Student: How does a small helical binder cover a site where greasy aromatic side chains lie beside charged ones? The target is a chalcone isomerase-like protein from Chitinimonas.

Its sequence is: MDTRLILALLASACMGLAQASWREVLPGAQSVGAGEMRWFGLKLYDAQLFSSAKPLDPRRPYALVLTYARQFQAKRIVAASLEQMEKLGAPKAQFPRWAEYMQRGFVDVQAGERITGVHLPGQGARFYAGERLTAAIDDPEFAQWFFAIWLDAKTSEPGLRRQLLGEAQ

The starting 74-residue minibinder is: MSDDDDDDDEFEDLFSLFPGARFVLDMIDSGSFTEEDLENAVRHAKPGDPEQMALLRLIRRRYRAVQRRRAAAQ

This is the structural model for those sequences.
């Protein structure tokens, strides 16, 4: 068989696999908890946390699925994420690199569209727009600070954190 | 006529105090923020909280400026 033909067939198969769901990297994932992000009564998104462990074991992989309630530009989602990381004490020297990661991973969203972040502790993060993998980030420090936005004890949204962790509903 | 982009520079500290404010600016700039959304935000704000009231004034001002720009472009 011609080697060029084999590579062409493999490329076609890989293109189909590039639309794989985030669930393929989280076998046995179940809902840990869910909540809403609101601002002055305005729903901005629904959030749902998935993991193979309930209650959450932060040393195991987990996925945070955001379903947006409104249209947002990707650049605004990146800016809001950096602002929250800075408030948590993240090292600002890293922000140009971390912005590049998020600019690669995030897309403009319409109401009802989803962005999913998968945390692979010790390895990094993967981002999905709907079912499509948009970025694989091999930077564990970035991933730790990014998911801290929702899950750190000092989050600016402690009610949402409790709902995502399945606590005291 | 004043450009409402100067308001972002003047109130940057307020944005850092209110999680999600950047998303609301995106809603306003993209046109997905409605008059009903503004009325809802007014109802949920705490009148005795000067930081919330300052942020609400900024959001109203930004929203009205976007509406003026759209009307002028027609």
């Amino acid at each position: 068989m011609d080697t060029r033909l084999i590579l062409a067939l493999l490329a076609s198969a890989c293109m189909g696999l590039a639309q794989a769901s985030w669930r393929e990297v989280l076998p046995g994932a179940q809902s840990v908890g869910a909540g809403e992000m609101r601002w002055f009564g305005l729903k901005l998104y629904d959030a749902q946390l998935f993991s193979s462990a309930k209650p959450l074991d932060p040393r195991r992989p987990y996925a945070l699925v955001l379903t947006y309630a409104r249209q947002f530009q990707a650049k605004r989602i990146v800016a809001a994420s950096l602002e929250q990381m800075e408030k948590l004490g993240a090292p600002k020297a890293q922000f140009p690199r971390w912005a590049e990661y998020m600019q690669r991973g995030f897309v403009d969203v319409q109401a009802g569209e989803r962005i999913t972040g998968v945390h692979l502790p010790g390895q990094g993060a993967r981002f999905y727009a709907g079912e499509r993998l948009t970025a694989a980030i091999d930077d564990p420090e970035f991933a730790q600070w990014f998911f801290a936005i929702w899950l750190d004890a000092k989050t600016s949204e402690p009610g949402l954190r409790r709902q995502l962790l399945g606590e005291a509903q | 006529m004043s450009d409402d982009d100067d308001d972002d520079d003047e109130f940057e500290d307020l944005f850092s105090l209110f999680p999600g404010a950047r998303f609301v600016l995106d809603m306003i700039d993209s046109g997905s923020f409605t008059e009903e959304d503004l009325e809802n935000a007014v109802r949920h704000a705490k009148p005795g909280d000067p930081e919330q009231m300052a942020l609400l004034r900024l959001i109203r001002r930004r929203y009205r400026a976007v509406q003026r720009r759209r009307a002028a472009a027609q």

Tutor: It has to shield nonpolar surface while leaving polar groups with partners or water. Every structure and binding outcome here comes from prediction rather than measurement.

Student: Binder Asp29, in helix 2, grazes target Arg76. How's binding affected by Asp29Lys?

Tutor: It isn't, really, by prediction. Lysine puts like charges together, but binder Asp8 gains a salt bridge to Arg76, perhaps compensating. Asp29 stays.

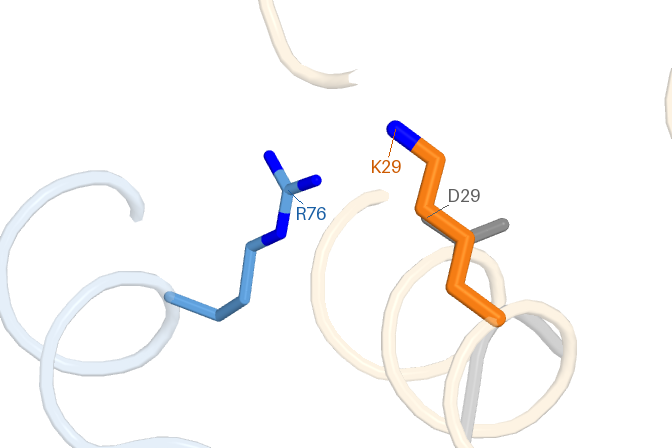
Asp29Lys beside target Arg76, with the old side chain gray, the new one orange and target residues blue. In every panel, a dashed line is a polar contact in that particular model; some don't hold up in repeat predictions, and the text doesn't count them.

Student: Binder loop residue Pro19 rests on target Ser156. Will the target be bound less tightly after Pro19Ala?

Tutor: No, about equally tightly in the model. Alanine only brushes target Met37, Gln84, Ser156 and Glu157, suggesting the ring's packing is dispensable. The baseline is unchanged.

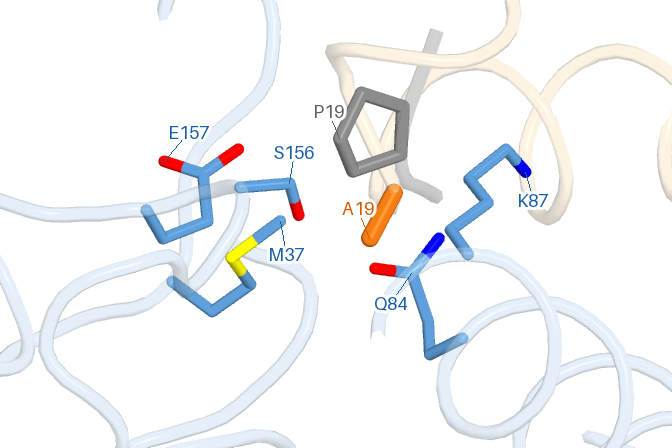
Pro19Ala with target Met37, Gln84, Ser156 and Glu157.

Student: Binder His44, in helix 3, lies against target Phe40 and Gly41. How does His44Asn compare with the baseline in affinity?

Tutor: It is predicted to outperform it, and becomes the baseline. Asparagine still contacts Phe40 and hydrogen-bonds to its backbone, while binder Phe18 and Pro19 gain packing on target Phe40 and Glu157, respectively. The compact amide may suit this loop's exposed backbone better.

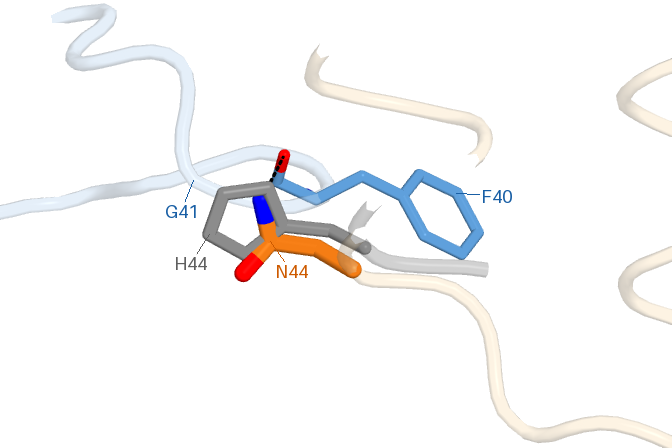
His44Asn with target Phe40 and Gly41.

Student: Binder Phe15, in helix 1, just reaches target Glu83. What does Phe15Leu do to binding?

Tutor: Little, in the prediction, so Phe15 stays. Leucine has no steady target contact, and binder Arg22 leaves target Ala79; apparently neither matters much.

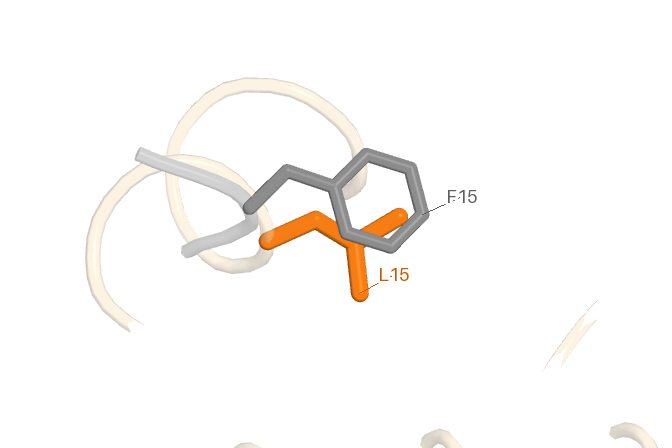
Phe15Leu, with the old binder laid onto the new pose.

Student: In the current baseline, binder Asp29 forms a salt bridge with target Arg76. Will Asp29Glu loosen binding?

Tutor: No, computed binding is about equal, and Asp29 stays. The longer glutamate loses steady contact, so, as the lysine also suggests, this position probably contributes little.

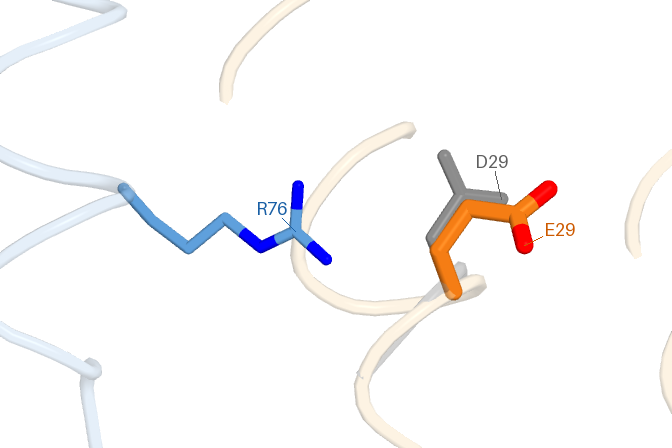
Asp29Glu near target Arg76, with the old binder overlaid on the new pose.

Student: Binder Glu12, in helix 1, has no lasting target contact. How does the Glu12Met candidate compare?

Tutor: It falls short of the baseline in predicted affinity and is dropped. Methionine finds no partner either, while binder Phe18 loses target Phe40, and binder Pro19 loses target Ser156 and Glu157. The effect looks indirect, perhaps through a shift of that binder loop.

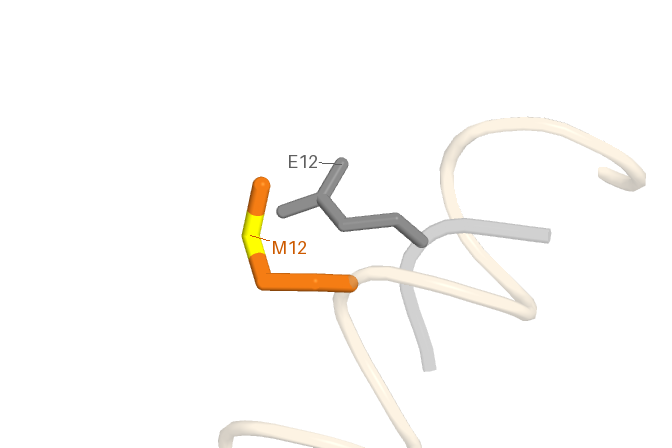
Glu12Met, with the old binder superposed on the new pose.

Student: Binder Pro19 now lies against target Ser156 and Glu157. How's binding affected by Pro19Asn?

Tutor: Hardly at all in the model, so proline stays. Asparagine keeps that packing and hydrogen-bonds to target Gln84, Lys87, Ser156 and Glu157. Those bonds may merely repay the cost of displacing water.

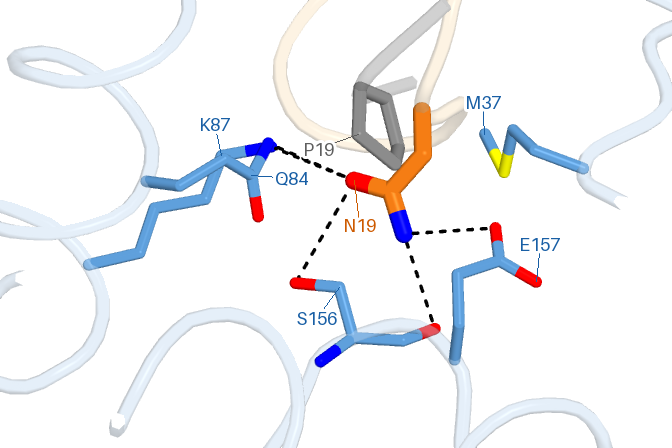
Pro19Asn with target Gln84, Lys87, Ser156 and Glu157.

Student: Back at binder Phe15, which skims target Glu83, will Phe15His mean looser binding?

Tutor: Yes, looser binding is expected, and it is dropped. Histidine packs against and hydrogen-bonds to Glu83, and its backbone bonds to target Lys87. However, target Phe40 loses binder Phe18's packing and binder Asn44's hydrogen bond, which may outweigh the gains.

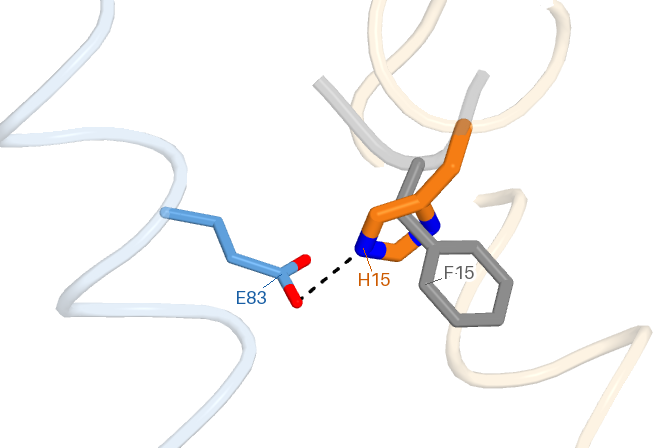
Phe15His beside target Glu83.

Student: Binder loop residue Gly20 lightly touches target Met37, Trp39 and Leu44. How does Gly20Ala compare in affinity?

Tutor: It is predicted to fall short, so glycine stays. The methyl meets Trp39, but binder Phe18 and Pro19 lose their packing on the target. The loop may need glycine's small size or backbone freedom.

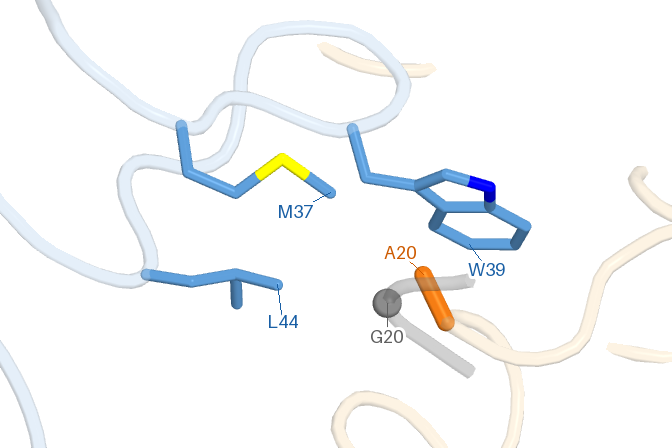
Gly20Ala with target Met37, Trp39 and Leu44.

Student: Binder Phe23, in helix 2, nestles among target Leu44, Phe72, Ile77 and Ala80. How's binding affected by Phe23Leu?

Tutor: Positively, by prediction, and it joins the baseline. Leucine touches the same residues, so contacts alone don't explain the gain. A smaller, branched hydrophobe may fit this nonpolar patch more comfortably.

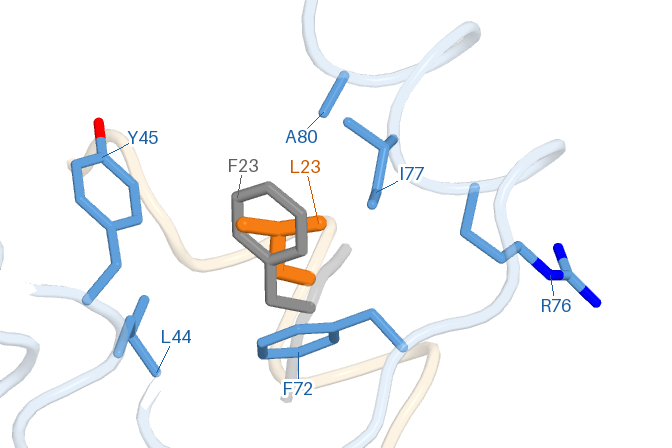
Phe23Leu with target Leu44, Phe72, Ile77 and Ala80.

Student: Binder Leu55, in helix 4, leans on target Trp39 and Phe40. Will the target be held less tightly after Leu55Ser?

Tutor: Yes, less tightly in the model, so leucine stays. Serine only grazes Phe40. Although binder Arg22 gains packing on target Glu83, the small polar side chain probably leaves the aromatic rings poorly covered.

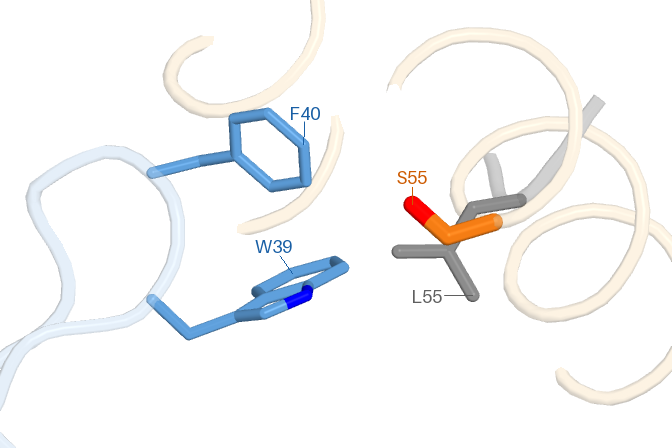
Leu55Ser with target Trp39 and Phe40.

Student: Binder loop residue Ser32 brushes target Arg70 and Gln71. How does Ser32Lys compare with the baseline?

Tutor: Its predicted affinity falls far short, and it is discarded. The faint contacts are unchanged and don't explain this. Repulsion from Arg70 is possible, but only a guess.

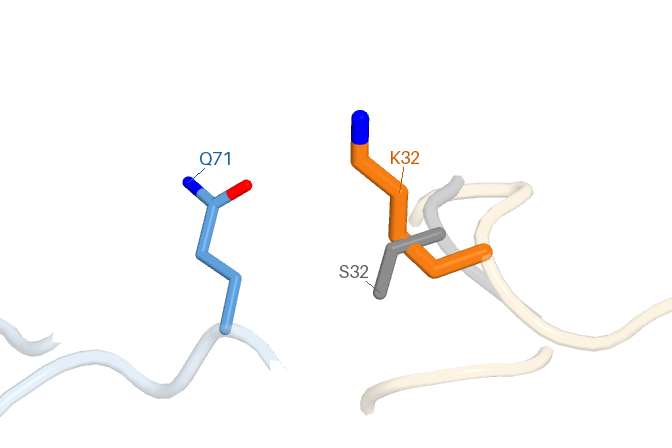
Ser32Lys near target Gln71.

Student: Binder Val24, in helix 2, sits against target Trp39. How does Val24His affect binding?

Tutor: Very negatively, by prediction, so valine stays. The binder can no longer be placed reliably, leaving its contacts unknown. A larger, polar ring plausibly cannot fit where valine meets Trp39.

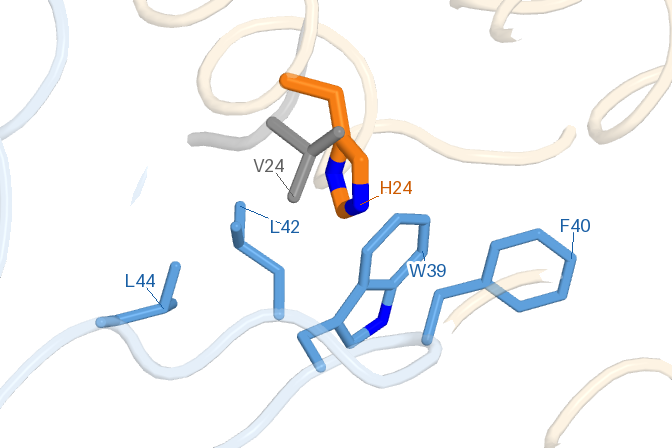
Val24His with target Trp39, Phe40, Leu42 and Leu44.

Student: Met1, at the binder's tip, makes no stable target contact. Will Met1Ile weaken binding?

Tutor: No, expected binding is about equal. Isoleucine doesn't engage the target either, which probably explains it. Met1 stays.

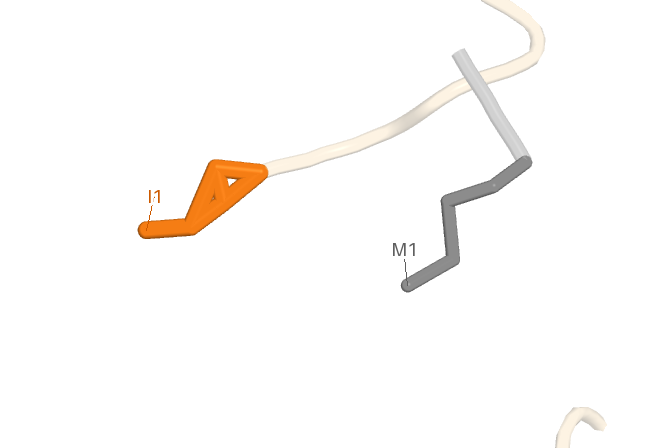
Met1Ile, with the old binder laid over the new pose.

Student: Binder Gln52, in helix 4, rests against target Phe40. How does the Gln52Leu candidate compare in affinity?

Tutor: It is predicted to fall far below the baseline, so glutamine stays. Leucine still meets Phe40, but binder Ala45 and Leu55 lose their packing on it. Its branched shape may disturb how neighbors surround the ring.

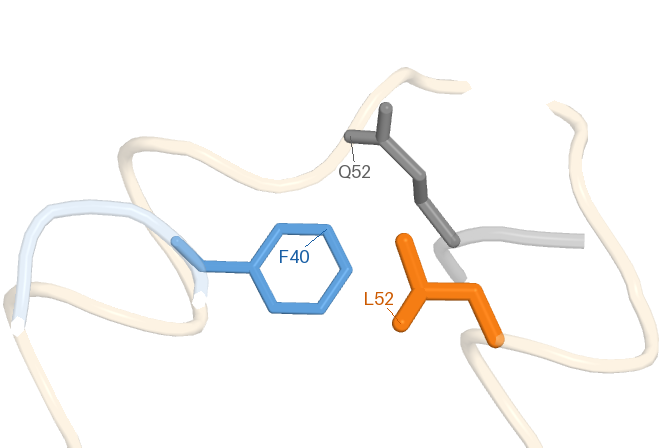
Gln52Leu beside target Phe40.

Student: Binder Asn40, in helix 3, scarcely reaches target Phe40. How's binding affected by Asn40Thr?

Tutor: Positively, in the prediction, and it is kept. Threonine settles against target Gly41 and Leu42, and binder Pro19 gains a backbone hydrogen bond with target Trp39. Binder Asn44 loses its bond to Phe40's backbone, but the new contacts apparently outweigh that.

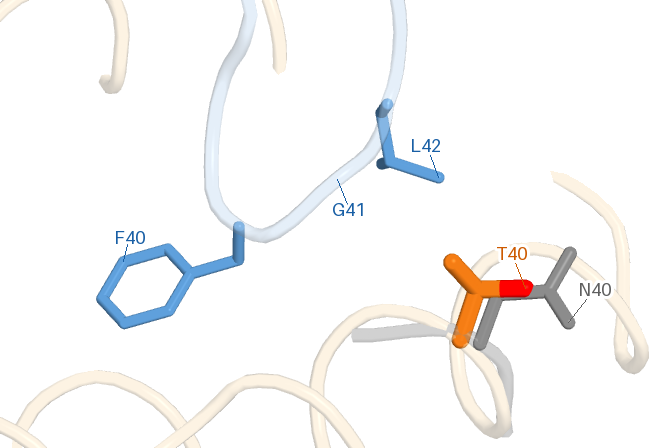
Asn40Thr with target Phe40, Gly41 and Leu42.

Student: Which design is best overall?

Tutor: His44Asn + Phe23Leu + Asn40Thr, which is predicted to bind far better than the start, with a confidently modelled interface.

Its sequence is: MSDDDDDDDEFEDLFSLFPGARLVLDMIDSGSFTEEDLETAVRNAKPGDPEQMALLRLIRRRYRAVQRRRAAAQ

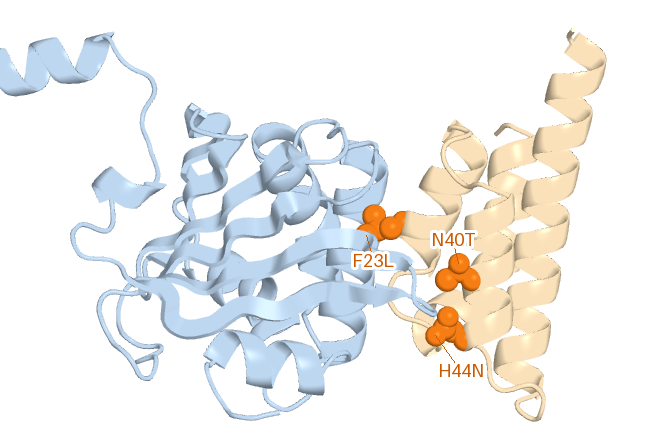
The final complex, with the target pale blue, the binder pale orange and side chains that differ from the start as orange spheres.

Student: So what does this target want from a binder?

Tutor: The predictions favor closely fitted nonpolar cover: binder Val24, Leu55 and Ile59 on target Trp39, and binder Leu23 in the patch around target Phe72. Along the target's Phe40 to Leu42 stretch, they favor the binder's compact polar Thr40 and Asn44, with Gln52 retained. Binder Arg22 and Asp37 form salt bridges with target Glu83 and Arg70, and binder Asp26 hydrogen-bonds to target Gln73, though these, like Ile59, are untested by edits.

On the binder, the predictions disfavor histidine at 15 or 24, serine at 55, leucine at 52 and lysine at 32, and favor keeping Gly20 and Glu12 despite their scant contact. Added hydrogen bonds or hydrophobicity promise little by themselves, especially when the packing around target Phe40 suffers.